Editing a minibinder against a winged helix-turn-helix regulator

The target is a winged helix-turn-helix transcriptional regulator from Chloroflexota.

Target sequence: MRIDIMGFMMIDAQTLQFAKAIADDTRQQIMTHLCCVWLSVSEIVEKLDGRVNQPTVSHHLKKLEEVDLVQVRQEGRSRLYTLNQERVTVCCGRLLVQFAPDYVSNVVPLSQIAPVK

Starting binder sequence: SGEEALIVLIIKLLKILFKRAFNALKDGREEEPIEALEEAKRAVKNNPGLSKESRELIIALISALIFAIKLIAKAYRRRRERDSS

In silico complex, binder last:
Amino acid sequence: MRIDIMGFMMIDAQTLQFAKAIADDTRQQIMTHLCCVWLSVSEIVEKLDGRVNQPTVSHHLKKLEEVDLVQVRQEGRSRLYTLNQERVTVCCGRLLVQFAPDYVSNVVPLSQIAPVK
Amino acid sequence: SGEEALIVLIIKLLKILFKRAFNALKDGREEEPIEALEEAKRAVKNNPGLSKESRELIIALISALIFAIKLIAKAYRRRRERDSS
């Protein structure tokens, strides 16, 4: 462990992994649309008004799945995706511990801040 | 090294900005702290003292902080709506 090295070594690897996974504006928009609903790739493409094609949406979903930020379910011949709200809450909490530890106890669970459908 | 020292300073500045952002969110102000972090992201993109790899990592961290602020702001708006009804 390299805890005495300056720079990025003061930020844990899981926090950096999370940051890299959500650093793309399109991936954040996908995550917003997946809050509290299960959608197929084609439905996500529709939510983005066709601005992002289906292979690109699938690529972003794969990246999110690799870090457990989305859940996947097979329904018939379609794969459905939803936001892994528990994982997002944990990752955001980890950010708070590192950047604003005095306020960690004030964070509500993500499920309480998701908008009503 | 000079780059390592610069990275440490930037992270300390991000901690200050994020703490200020959290205080602003308690007062119902979210646009100001988001814009401050967006300005920091632009400044990092243009910083000649950082390697490409370091710039990309710092930009990713700032993006994650902005994302967290948006989620926390949503939580404070929902609490305010319940309290005002």

Every structure and binding outcome here is a computed prediction, not a measurement.

We begin with Ser54Phe, in the binder's third helix. Following this edit, predicted binding to the target is reduced. The serine sits against target Phe8, whereas the phenylalanine meets target Ile3 and Ile5, and contacts along the binder's first helix rearrange. A bulky ring here may disturb the surrounding fit, so we keep the starting design.

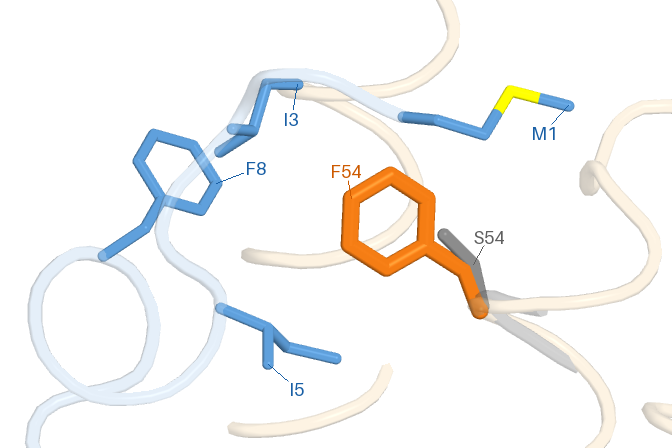
Ser54Phe, with the old side chain in gray, the new one in orange, and target Ile3, Ile5 and Phe8 in blue. In every panel, a dashed line is a polar contact in that particular model; the text goes by what most predictions agree on, which may be fewer bonds.

Next, the modelled interaction of the Lys15Ser+Leu57Met+Phe67His variant loses a great deal of strength against the starting design. Originally, binder Lys15 touches target Phe99, binder Leu57 touches target Phe8 and Lys20, and binder Phe67 nestles among target Phe18, Ile22, Gln28 and Met31. Polar histidine may suit that largely oily pocket poorly, but the variant cannot be placed reliably, and any of the edits could be responsible.

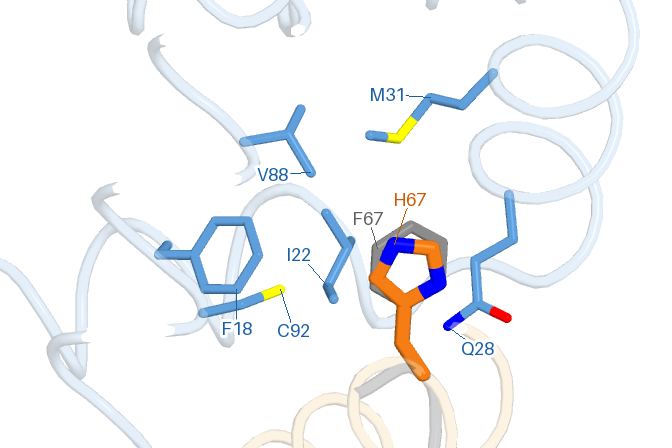
Phe67His laid onto the earlier design's pose, among target Phe18, Ile22, Gln28 and Met31.

Under Leu57Met+Leu61Met, predicted binding is impaired. Both third-helix leucines rest on target Phe8, and binder Leu61 also reaches target Ile11 and Leu16. Flexible methionines may hold this patch less firmly, though their placement is too uncertain to tell us.

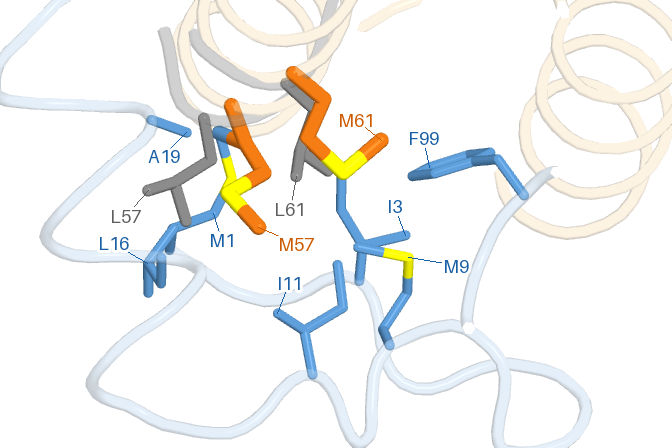
Leu57Met+Leu61Met, with target Ile11, Leu16, Ala19 and Phe99.

Following Phe18Leu+Lys19Thr, in the first helix, computed binding is essentially unaltered. The leucine keeps the old ring's contacts with target Phe99 and Ala100 but lets go of Leu96. The threonine gives up a salt bridge to target Asp102 and leans on target Tyr103. That charge pair seems dispensable, at least in this combination. We stay with the starting design.

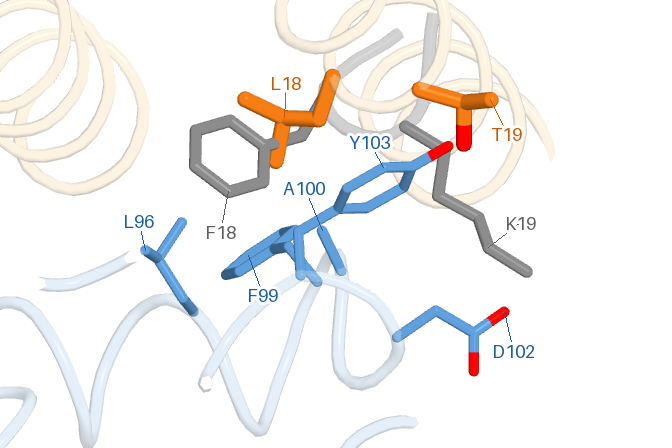
Phe18Leu+Lys19Thr, with target Leu96, Phe99, Ala100, Asp102 and Tyr103.

The modelled interaction of the Lys26Ser variant keeps about the strength of the starting design. The lysine, further along the first helix, lies against target Tyr103, while the short serine finds no lasting partner. That contact apparently contributes little, and the edit is not kept.

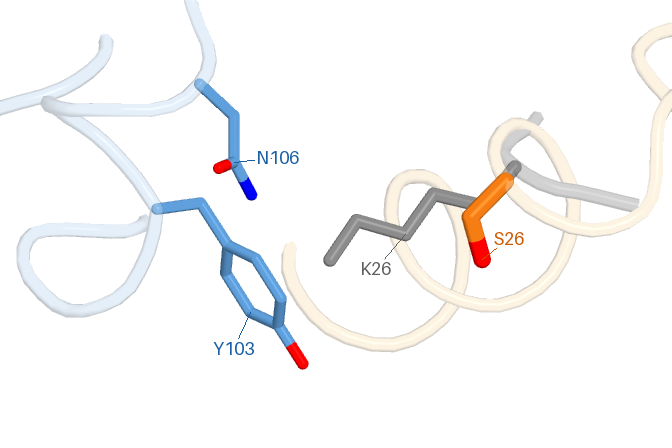
Lys26Ser, with target Tyr103 and Asn106.

Predicted binding under Glu4Lys+Lys19Glu+Phe67Met is severely impaired. Binder Glu4 only grazes target Gly7, but the other edits put a negative charge where lysine pairs with target Asp102 and take the ring away from target Ile22 and Met31. Charge repulsion and a poorly filled pocket are both plausible. Without a dependable structure or separate edits, we cannot choose between them.

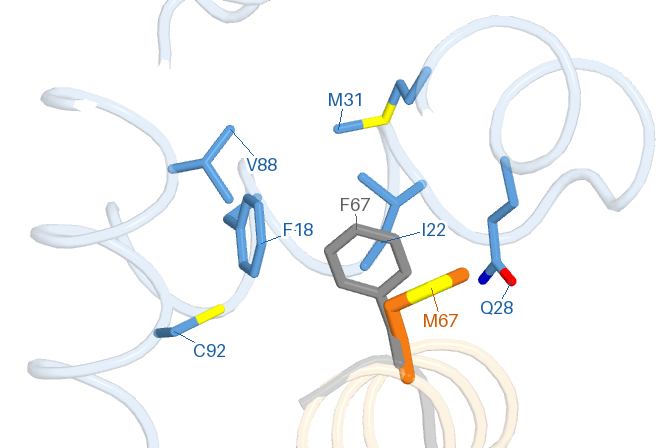
Phe67Met laid onto the earlier design's pose, among target Phe18, Ile22, Gln28 and Met31.

Following Phe67Trp+Leu71Phe, in the third helix, predicted binding is enhanced. Tryptophan retains the phenylalanine's neighbors, reaches target Val88, and forms hydrogen bonds with target Thr32 and the backbone of Gln28. A turn away, binder Phe71 keeps target Ile113 and exchanges Leu110 for Leu83 and Val88. Larger aromatics probably fill this region better, and tryptophan brings a hydrogen-bond donor that phenylalanine lacks. The edits go forward together in the best design so far.

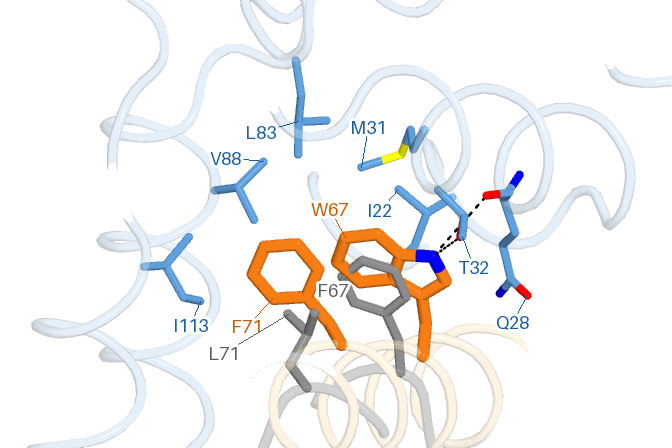
Phe67Trp+Leu71Phe, with target Gln28, Thr32, Leu83, Val88 and Ile113.

Now Phe18Leu returns alone, and the modelled interaction gains strength over the best design so far. The leucine stays on target Leu96 and Phe99 while releasing Ala100. Elsewhere, binder Phe22, Ser63 and Trp67 pick up target Val104, Ala23 and Cys92, respectively, although the salt bridge to target Asp102 and a hydrogen bond to Tyr103 disappear. A smaller side chain may let the helices settle more closely. Its earlier, neutral showing came with Lys19Thr and a different third helix. This time we keep it.

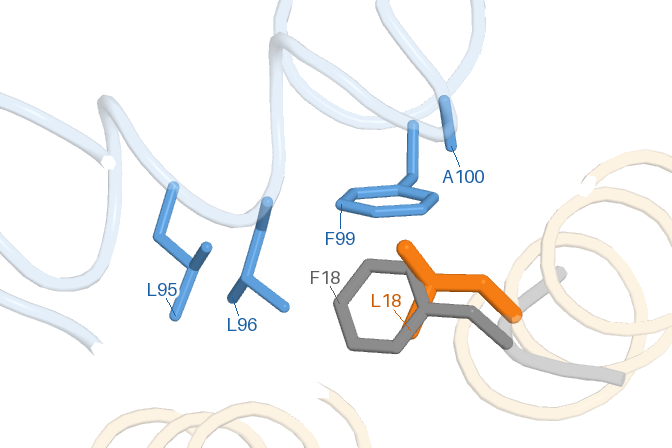
Phe18Leu, with target Leu95, Leu96, Phe99 and Ala100.

Under Leu25Met+Lys26Tyr+Ala60Thr, computed binding is improved. Binder position 25 makes no consistent target contact before or after, and the tyrosine meets target Val107 just as the lysine does. Where alanine only skims target Ala19 and Ala23, threonine presses against Lys20 and Ala23. Fuller packing at binder position 60 or 26 could explain the gain, but this round isolates neither. All three edits carry forward.

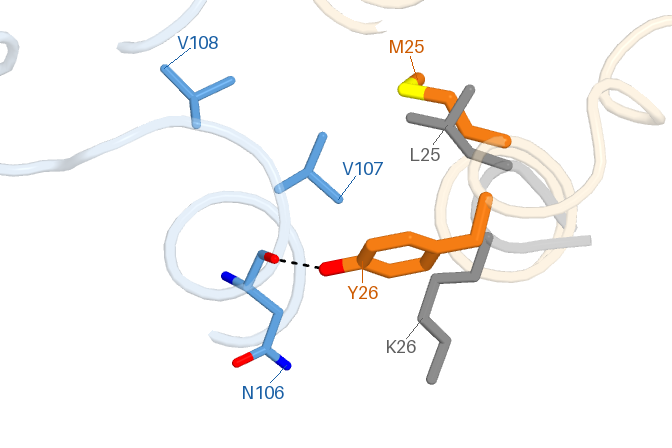
Leu25Met+Lys26Tyr, with target Asn106, Val107 and Val108.

Following Phe22Leu+Tyr26Phe+Ser54Asn, predicted binding is enhanced. Binder Phe26 extends the tyrosine's contact from target Val107 to Val108, and binder Asn54 just brushes target Ile5, where serine by now has no regular partner. Meanwhile, binder Leu22 retains only target Tyr103, dropping Leu96, Ala100 and Val104. A more hydrophobic ring may suit the valines, but the contacts do not fully explain the gain. This becomes the best design so far.

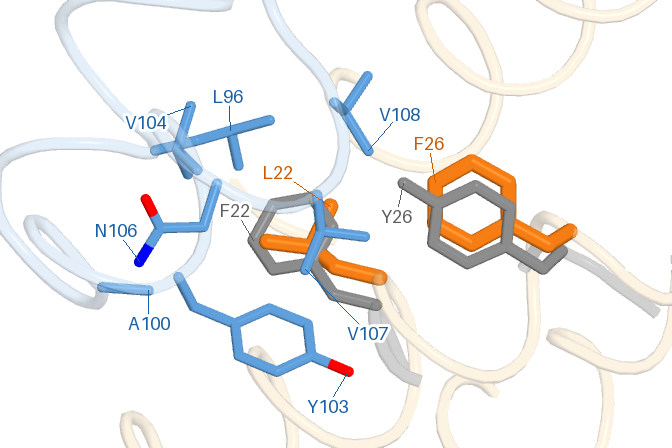
Phe22Leu+Tyr26Phe, with target Tyr103, Val104, Val107 and Val108.

The modelled interaction of the Lys15Phe+Ile72Leu+Arg78Ser variant loses strength against that design. Binder position 15 still touches target Phe99, and position 72 adds target Leu96 to Cys92 and Ile113. Serine, however, lacks the arginine's reach to target Val116. Binder Leu18 and Lys19 also come away from target Ala100, and binder Ala68 from target Leu96. These losses may outweigh the addition, and the edits are dropped.

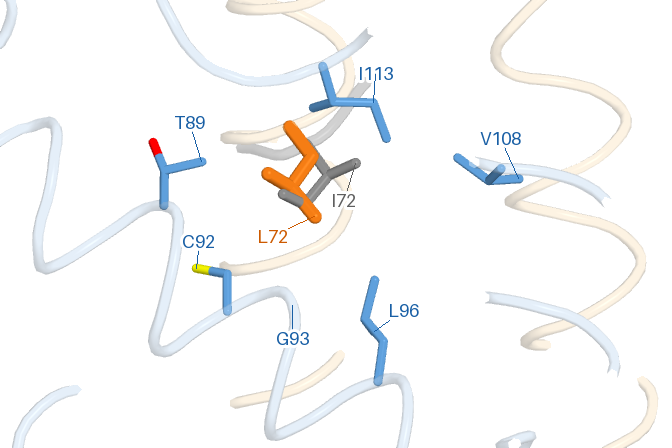
Ile72Leu, with target Cys92, Leu96 and Ile113.

Under Leu22Phe+Leu65Ala, binding is predicted to be impaired. The restored ring reaches target Val104 as well as Tyr103. In the third helix, though, leucine lies firmly on target Leu95 and Phe99, which alanine scarcely reaches, and binder Leu18 loses target Leu96 and Ala100. We may be seeing a cavity at binder position 65, crowding at 22, or both.

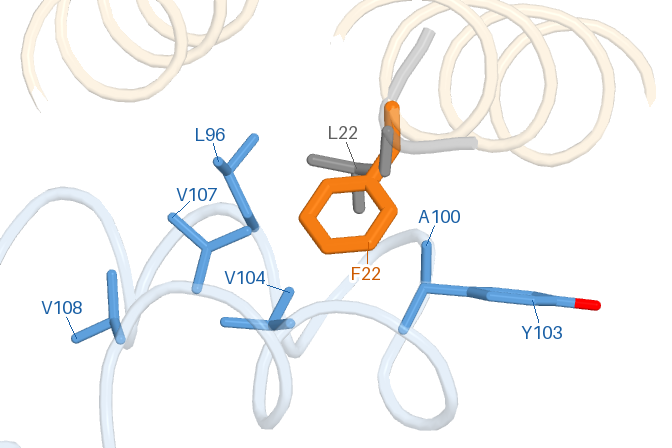
Leu22Phe, with target Leu96, Ala100, Tyr103 and Val104.

Following Glu4Ala+Leu61Ile, computed binding is about the same. Near the start of the binder, alanine loses the glutamate's contact with target Asp4. In the third helix, isoleucine meets target Phe99 in place of Phe8 and Ile11, so one hydrophobic patch may compensate for another. Neither edit is kept.

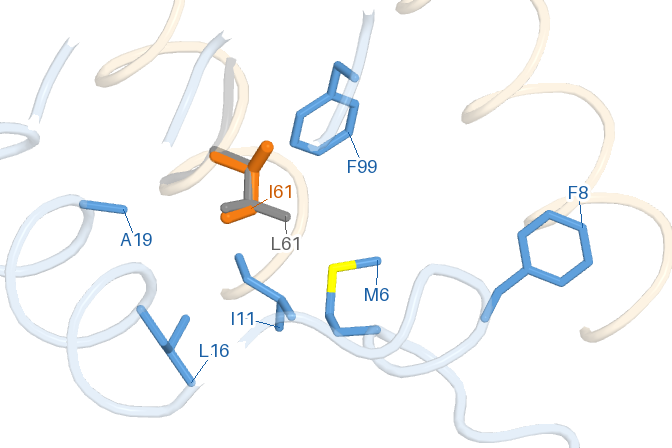
Leu61Ile, with target Phe8, Ile11 and Phe99.

With Glu4Ala alone, the modelled interaction keeps roughly the strength of the best design so far. Contact with target Asp4 gives way to a faint touch on target Phe8. Two acidic side chains presumably offer each other little, and this round suggests that Leu61Ile is close to neutral too. The glutamate stays.

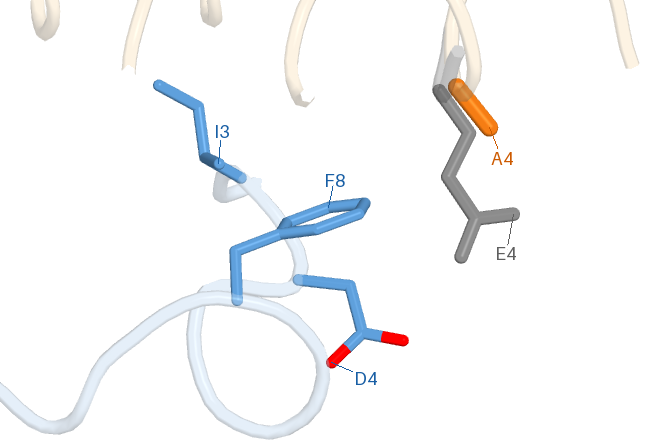
Glu4Ala, with target Ile3, Asp4 and Phe8.

Predicted binding under Leu22Phe+Trp67Leu+Phe71His is greatly impaired. Binder Leu67 still touches target Ile22 and Gln28, but loses Met31, Val88, Cys92 and the hydrogen bond to Thr32. Binder His71 gives up target Leu83 while forming hydrogen bonds with Thr89, and binder Phe22 adds target Leu96 and Val104. Those additions probably cannot repay the lost aromatic packing, although we cannot divide the blame among the edits.

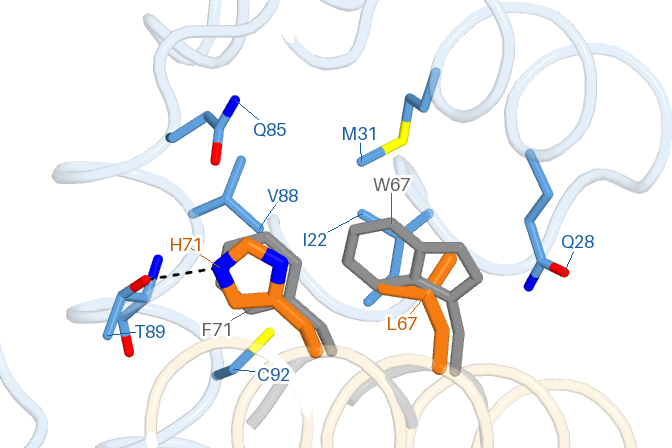
Trp67Leu+Phe71His, with target Ile22, Gln28, Met31, Val88, Thr89 and Cys92.

Following Ile11Met+Ala64Leu+Ala68Val, predicted binding is sharply reduced. Binder position 11 switches from target Phe8 to Phe99. Binder Leu64 adds target Phe18 and Leu95 to Ala19 and Ile22, while binder Val68 keeps target Cys92 but loses Leu96. The whole binder shifts, its Leu14 leaving target Phe99 and its Ser63 leaving target Ala23. A reasonable inference is that the alanines allow a close approach that larger side chains obstruct, though the methionine may contribute.

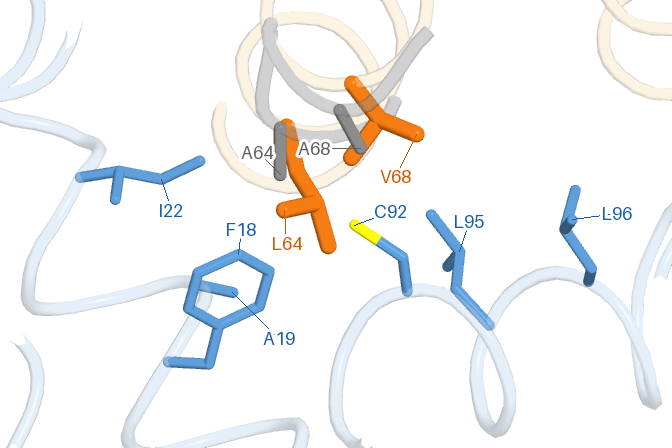
Ala64Leu+Ala68Val, with target Ala19, Ile22, Cys92, Leu95 and Leu96.

The modelled interaction of the Leu22Trp+Asn54Leu+Leu65Ile variant loses strength against the best design so far. Tryptophan extends beyond target Tyr103 to Val104 and Val108, and isoleucine preserves the contacts with target Leu95 and Phe99. Binder position 54 loses its light touch on target Ile5, and binder Lys19 leaves target Ala100. The contacts offer no clear cause, though extra bulk at binder position 22 again accompanies a setback.

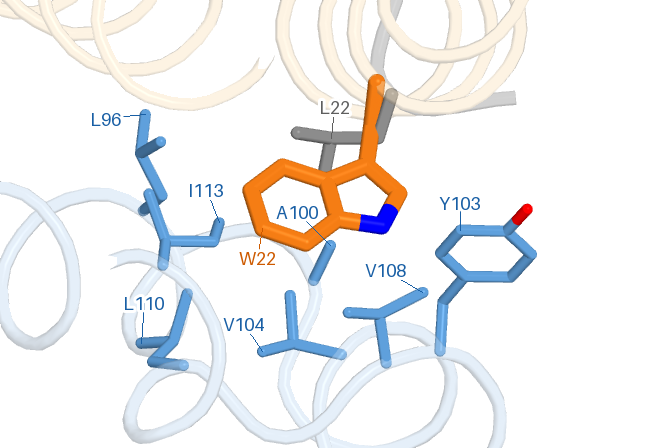
Leu22Trp, with target Tyr103, Val104 and Val108.

The best design overall therefore carries Phe18Leu+Phe22Leu+Leu25Met+Lys26Phe+Ser54Asn+Ala60Thr+Phe67Trp+Leu71Phe. It is predicted to bind far better than the starting design, and its interface is modelled with confidence.

Final binder sequence: SGEEALIVLIIKLLKILLKRALNAMFDGREEEPIEALEEAKRAVKNNPGLSKENRELIITLISALIWAIKFIAKAYRRRRERDSS

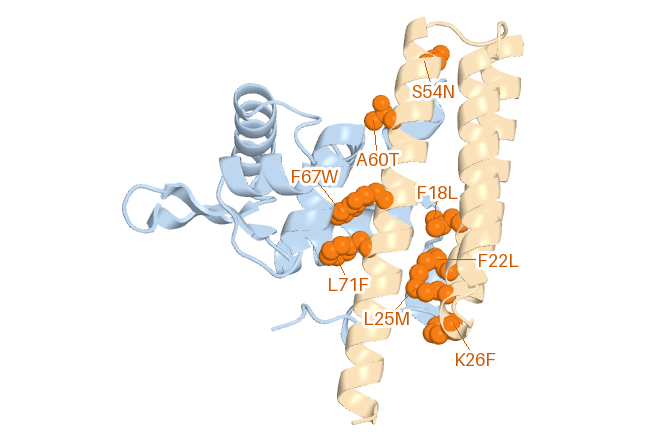
The whole final complex, with the target in pale blue, the binder in pale orange, and side chains that differ from the start as orange spheres.

So what does this target want? The predictions favor a mostly hydrophobic face built from the binder's first and third helices. On the third, they favor tryptophan at 67, lying among target Ile22, Met31 and Val88 and hydrogen bonding to Thr32, together with phenylalanine at 71 against target Leu83 and Val88. Around these, the preferred combination has threonine at 60, an aliphatic residue at 61, leucine at 65 and small alanines at 64 and 68.

On the first helix, the predictions favor leucine at 18 against target Leu96 and Phe99, leucine at 22 against target Tyr103, and phenylalanine at 26 against target Val107 and Val108. Only the gain at 18 is isolated by a single edit. Binder Glu4 and the salt bridge to target Asp102 appear optional.

As for what to avoid, the predictions, mostly from grouped edits, disfavor smaller or more polar replacements for the binder's rings at 67 and 71, alanine at 65, paired methionines at 57 and 61, large hydrophobic residues at 54, and extra bulk at 22, 64 and 68. They favor large side chains where the target seems to have room, and small ones where the helices come close.